# Side-chain swaps in a nanobody against a TlpA family disulfide reductase

The starting design is a nanobody (VHH) modelled against a TlpA family protein disulfide reductase from unclassified Candidatus Eisenbacteria. All structures and outcomes here are computed predictions about the interface, not measurements.

Target sequence: MSSGSLPRWIAFTTTALMLGAAVATAEAGDMMAPAFAVKTVDGKTLKLADLRNKPVILDFWATWCGPCRASMPDLNDMQARYGTKGLTVIGMSVDETGPAPVKRFAGQLGVKFTIAMANDEVLDAYGPIRSIPTTFFINRKGEIVRRVIGRIDTETMNAYVQEILE

Starting nanobody: QVQLVESGGGLVQPGGSLRLSCAASRSLGIGYRSGWYRQAPGKERESVASHRTGQPPTYADSVKGRFTISRDNAKNTVYLQMNSLKPEDTAVYYCTTTRLRSGEESWGQGTQVTVSS

Structure prediction before any mutation:
């Protein structure tokens, strides 16, 4: 009955492969950034899909948020330094006001990156946002590499941007 | 959309306290304003307390200093602590949420609060 050894090996390997595949599938979480379509403060439609293959910093903020405002210079610097490498910084405002007051406020702060108005869909998809600022670092594949709650110091900001430039 | 279920109402003596709870069917973040309204017999519904993450709560003048709105995000629950209750606080109390952009409101079924000696 030595001929039965080959069929026994096949049955054994099938079981092992199924277990390995299940483990790999269970461990490989999908951290894709949720899609969005929002209006900028200038009235343009901004979709995440239009930023394919580009690194994105998505920062949820409001005009009344002191720590958010304190982060704006570093975000300006990231946009200025890495814009030529495709980096797009988006300030997603959660203000209840319309876009015009937010646009004026951002202008007064010298903001040089895109400001958009959050809608209910983006807040559901990226939520729950329990504190602001909350910042998402999205790589060229559209994956969320980092989600940071609270103000990010300059050194950490630079490190996280480098992770999504690749 | 968001389902809201109030609890904690009842009959209480003047000067007493109650804590209302509102369980939400989903997490509520900065995209929602949470609040409490009340309606006394024969009167229009009125706002009692309102809160949005990162901003101080607001209160009706008639309840300031006596009522406190709070939230437990881990339990998806909004609270209204009601102290120094008066007969004029007698009403059905409703938990509400309002979405940031659409203004879409969700309401609970209400819980009766009766303050009488």

Numbering is sequential along each chain, and every swap is in the binder. In CDR1, I30 nestles among target W64, V94, I129 and I132. In CDR2, R52 forms a salt bridge with target E96. In CDR3, R99 pairs with the target's helical D120 and D124, and S102 hydrogen-bonds to D120.

## 1. R101F

R101 hydrogen-bonds to the backbone of target D95 and A118 and rests against N119. Next to the starting design, the R101F variant is predicted to bind better.

F101 lies against target V94, A118, N119, D120 and L123 and retains its backbone hydrogen bond to D120. Covering this partly nonpolar patch probably outweighs arginine's lost bonds. R101F carries forward.

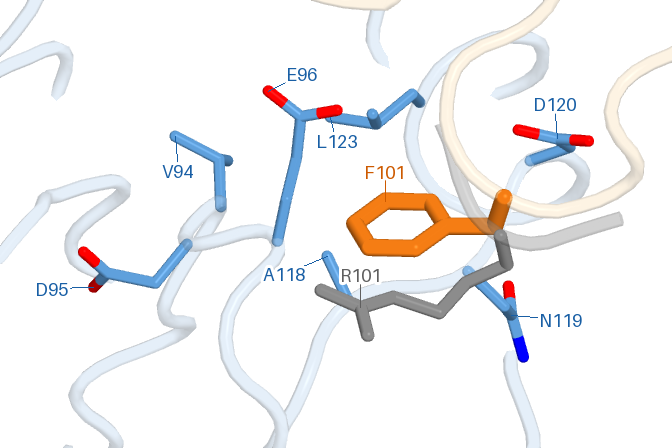
R101F near target V94, A118, D120 and L123, with the old side chain gray, the new one orange and target residues blue. These views use one predicted model apiece and draw its polar contacts as dashes; the text counts only contacts that most of the models share.

## 2. L28F, L100T

L28 has no steady target contact, while L100 leans on target E96. The computed outcome against the best design so far is strongly negative for binding.

F28 only grazes target R130, T100 still meets E96, and binder Q55 leaves target W64. Threonine may supply too little nonpolar surface, but either swap could be responsible.

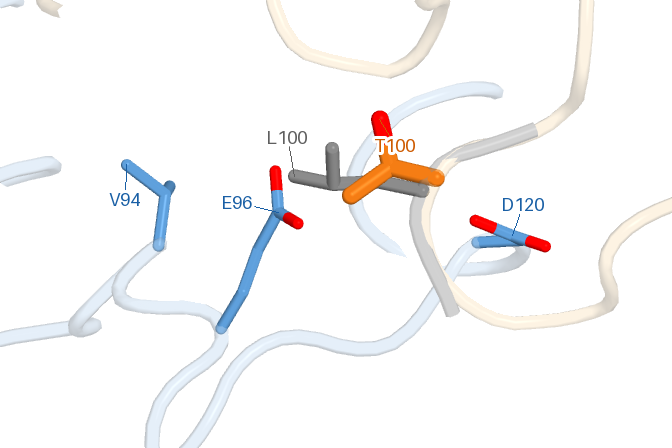
L100T near target V94, E96 and D120.

## 3. T53Y

T53 brushes target W64 and R130. According to the structural model, T53Y leaves binding essentially unaffected.

Y53 rests against target R130, as does binder N73. The added contact with this flexible side chain apparently brings little, and the swap is not kept.

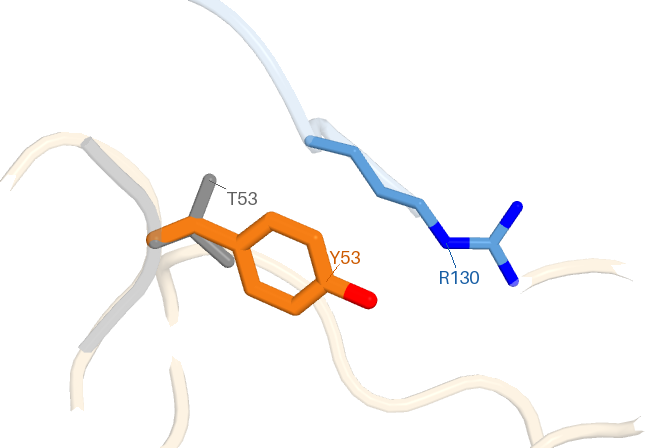
T53Y beside target R130, with the old binder laid onto the new pose.

## 4. G54A

G54 lies at the edge of target W64. Next to the best design so far, the G54A variant is expected to bind about equally well.

A54 now meets the tryptophan, but a methyl group probably buries too little to matter. Glycine stays.

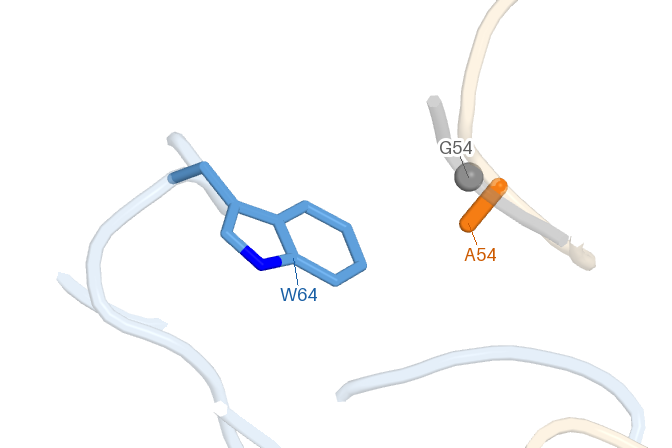
G54A beside target W64.

## 5. S34V, P57A, T58E, L100T

Of the old residues, only L100 steadily touches the target, at E96. The computed outcome against the best design so far is negative for binding.

T100 still meets E96, and the other new residues make no steady contact. Binder R52 loses its hydrogen bond to target V94's backbone, and binder Q55 leaves target W64. L100T recurs in a weaker variant, which casts suspicion on it without isolating it.

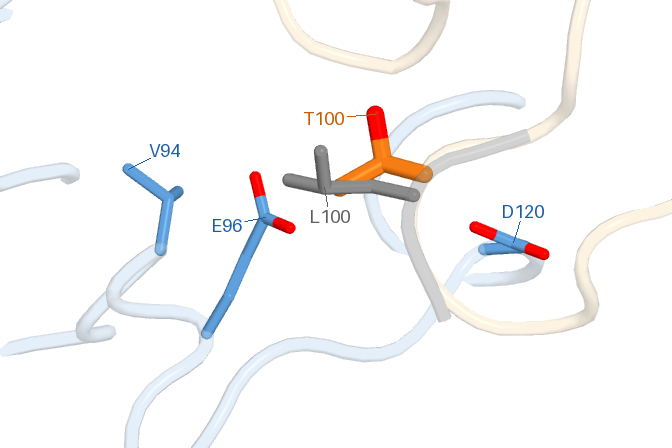
L100T near target V94, E96 and D120.

## 6. G31A, Y32K, R99Y, S102Y

G31 and Y32 skim the target helix, R99 pairs with its D120 and D124, and S102 hydrogen-bonds to D120. According to the structural model, these swaps sharply decrease binding.

The variant cannot be placed reliably, so its contacts are unknown. Replacing a positive charge and a small hydroxyl side chain with bulky rings plausibly suits the aspartates poorly.

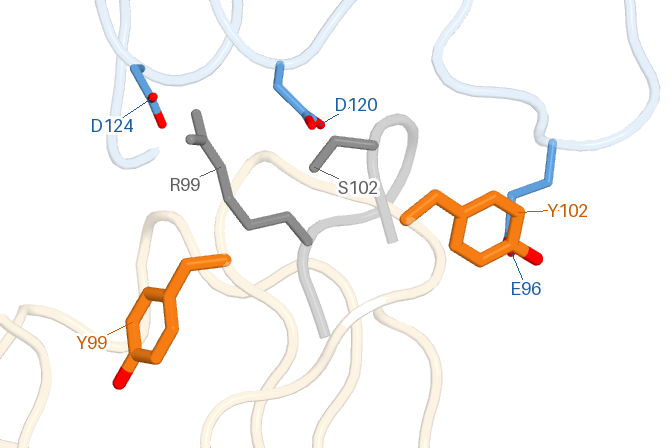
S102Y and R99Y near target E96, D120 and D124, with the variant laid onto the earlier pose.

## 7. R52Y, R99Y

R52 pairs with target E96 and bonds to V94's backbone, while R99 pairs with target D120 and D124. Next to the best design so far, this variant is predicted to bind far worse.

No trustworthy binding arrangement emerges. Tyrosine cannot form salt bridges, so lost charge pairing is a likely cause.

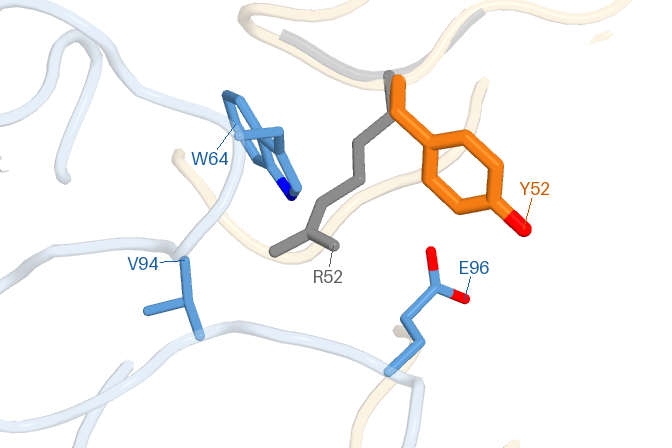
R52Y near target W64, V94 and E96, with the variant laid onto the earlier pose.

## 8. G29P, R52G

G29 grazes target P128 and I129, and R52 holds target V94 and E96. The computed outcome against the best design so far is strongly negative for binding.

P29 settles against P128, but G52 hardly reaches E96. Binder S27 and I30 lose contact with target P128 and I132, respectively. The missing arginine probably hurts, and proline may also distort CDR1.

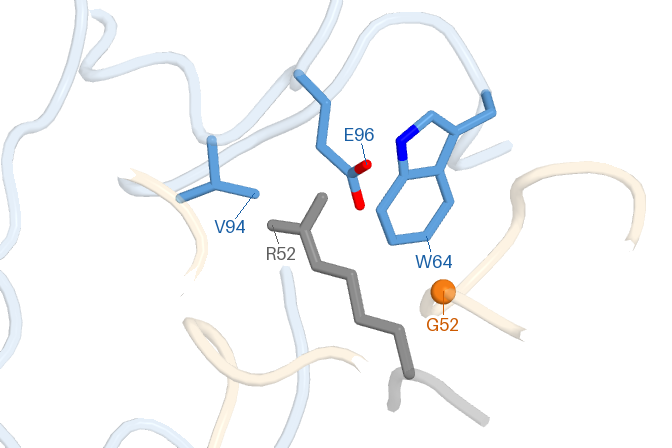
R52G near target W64, V94 and E96.

## 9. I30F, G31R, R52S, Q55G

I30 occupies the nonpolar patch around target I129, and G31 skims target D120 and L123. R52 pairs with target E96, and Q55 touches target W64. According to the structural model, these swaps greatly decrease binding.

The variant's placement is uncertain. Larger residues may crowd CDR1, while serine cannot replace R52's charge.

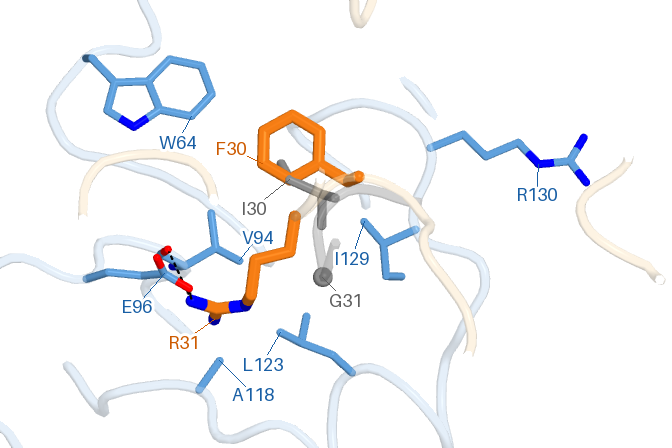
I30F and G31R near target W64, V94, L123 and I129.

## 10. T53Y, F101Y

T53 brushes target W64 and R130, while F101 covers the patch between target V94 and L123. Next to the best design so far, this variant is predicted to bind better.

Y101 retains most ring contacts and adds hydrogen bonds to the backbone of target V94 and D95. Y53 now hydrogen-bonds to target R130, as does binder L28's backbone. T53Y alone was neutral, so the gain may come from Y101's hydroxyl or from the combination. Both carry forward.

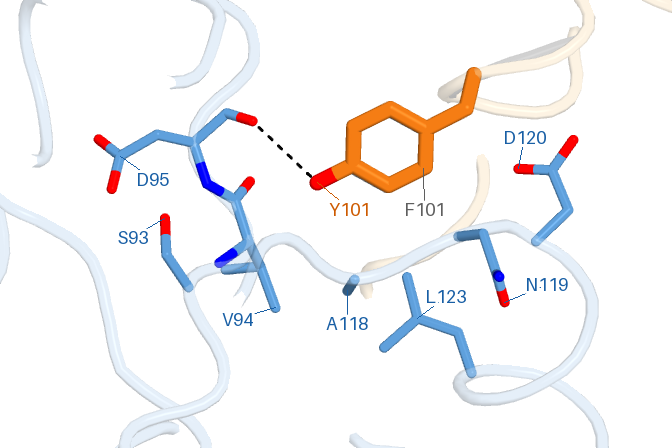
F101Y near target V94, D95, A118, D120 and L123.

## 11. R52I, Y53T, L100F, Y101R

R52 and L100 meet target E96, Y53 bonds to target R130, and Y101 spans the V94 and L123 patch. The computed outcome against the best design so far is strongly negative for binding.

F100 spreads across target V94, D95, E96 and L123, but I52 forms no salt bridge, T53 shifts to target W64, and R101 reaches only target N119 and D120. Undoing earlier gains while removing R52 probably outweighs anything F100 adds.

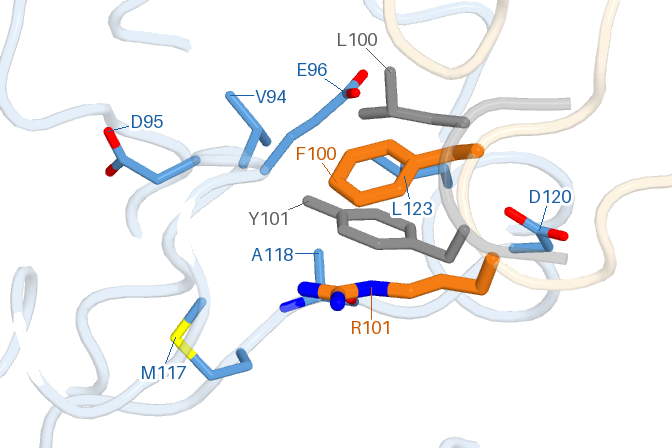
Y101R and L100F near target V94, E96, D120 and L123.

## 12. S27I, I30T, G54S, Y101E

S27 touches target P128, I30 sits among target V94, I129 and I132, G54 grazes target W64, and Y101 lies against target D120 and L123. According to the structural model, these swaps sharply decrease binding.

The model finds no dependable placement. E101 would bring negative charge to an acidic neighbourhood, and T30 would reduce nonpolar contact. Either could contribute.

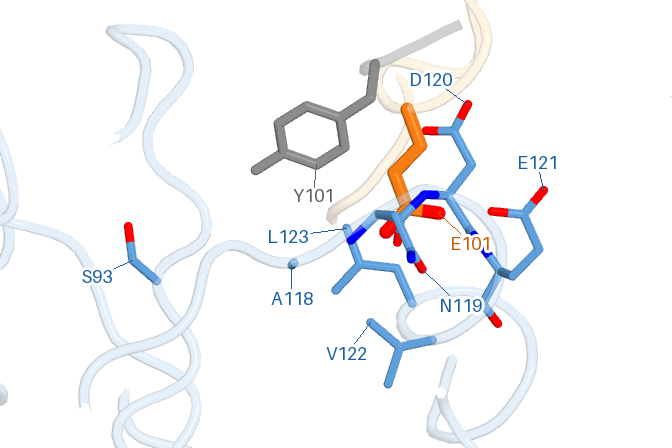
Y101E near target A118, N119, D120 and L123, with the variant laid onto the earlier pose.

## 13. G31N, G54Y, R99K, Y101F

G31 skims target D120 and L123, and G54 skims target W64. R99 pairs with target D120 and D124, and Y101 bonds to target V94 and D95. Next to the best design so far, this variant is predicted to bind better.

N31 hydrogen-bonds to both aspartates. Y54 lies against target W64, S131 and I132, bonding to S131 and to I132's backbone. K99 retains the salt bridge to D124, which binder R26 and Y32 now also engage.

F101 gives up the hydroxyl's bonds, and binder R33 loses its salt bridge to target E96. Filling the space beside the former glycines probably more than compensates, though no swap is isolated. All four carry forward.

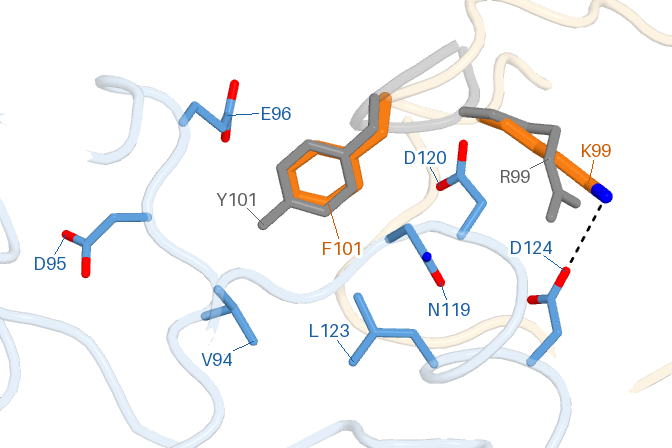
Y101F and R99K near target V94, E96, D120, L123 and D124.

## 14. L28I, F101L

L28's backbone bonds to target R130, while F101 touches target V94, E96, N119, D120 and L123. The computed outcome against the best design so far is strongly negative for binding.

I28 preserves its backbone bond, but L101 meets only N119 and D120. Leucine seems too small to span the patch, although L28I may contribute.

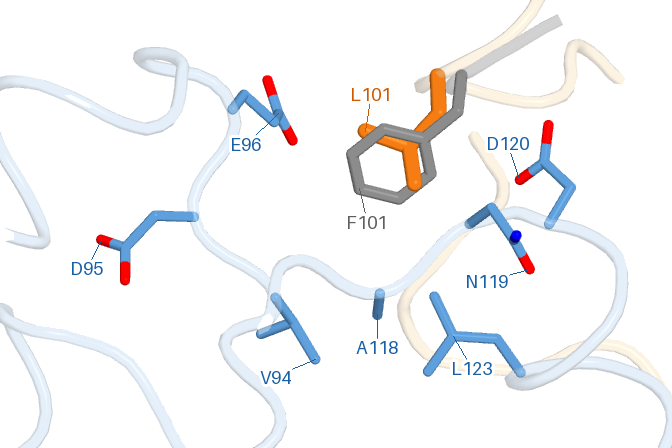
F101L near target V94, N119, D120 and L123.

## 15. N31L, Y32H

N31 hydrogen-bonds to target D120 and D124, and Y32 to D124. According to the structural model, these swaps greatly decrease binding.

L31 touches the helix but cannot offer side-chain hydrogen bonds, H32 makes no steady contact, and binder K99 loses its salt bridge to D124. The aspartates are probably left short of polar partners.

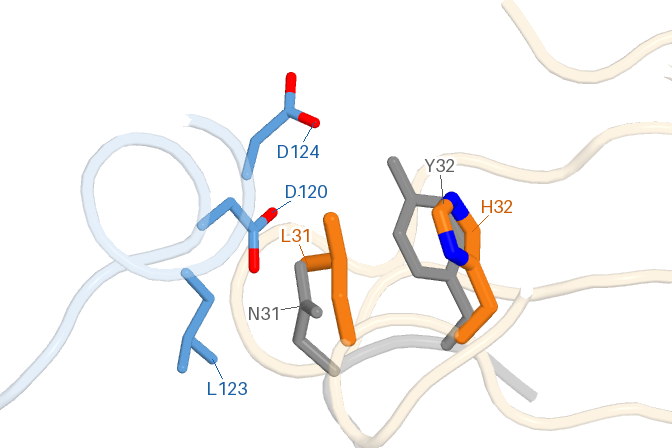
N31L and Y32H near target D120, L123 and D124.

## What this target wants

The best design overall is variant 13, carrying G31N, T53Y, G54Y, R99K and R101F. It has a confidently modelled interface and is predicted to bind far better than the start.

Final nanobody: QVQLVESGGGLVQPGGSLRLSCAASRSLGINYRSGWYRQAPGKERESVASHRYYQPPTYADSVKGRFTISRDNAKNTVYLQMNSLKPEDTAVYYCTTTKLFSGEESWGQGTQVTVSS

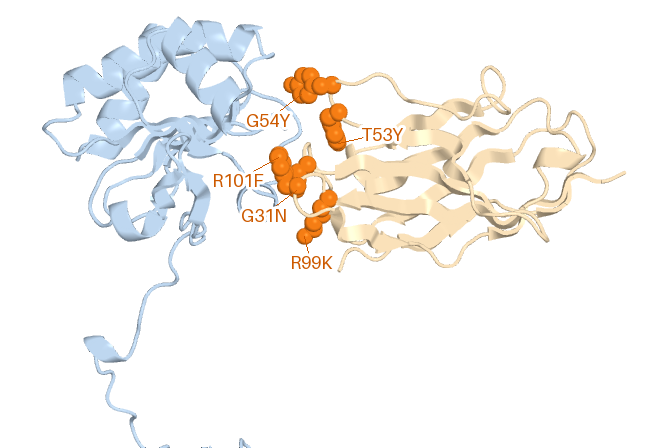
The whole final complex, with the target pale blue, the binder pale orange and side chains that differ from the start as orange spheres.

The predictions favor an aromatic ring at binder position 101, over target V94 and L123. They also favor polar partners for target D120 and D124: N31, Y32, S102 and a positive side chain at 99. Binder R52 pairs with target E96, and I30 supplies nonpolar contact and a backbone bond at target I129. Tyrosines at 53 and 54 engage target R130 and the W64, S131 and I132 surface, though Y53 alone brings no predicted gain.

The predictions disfavor variants that remove R52, lose the charge at 99, replace I30 or L100, make 101 non-aromatic, or strip hydrogen-bond donors from beside the aspartates. Most of these changes came in groups, so the evidence for any single one is less firm than for R101F.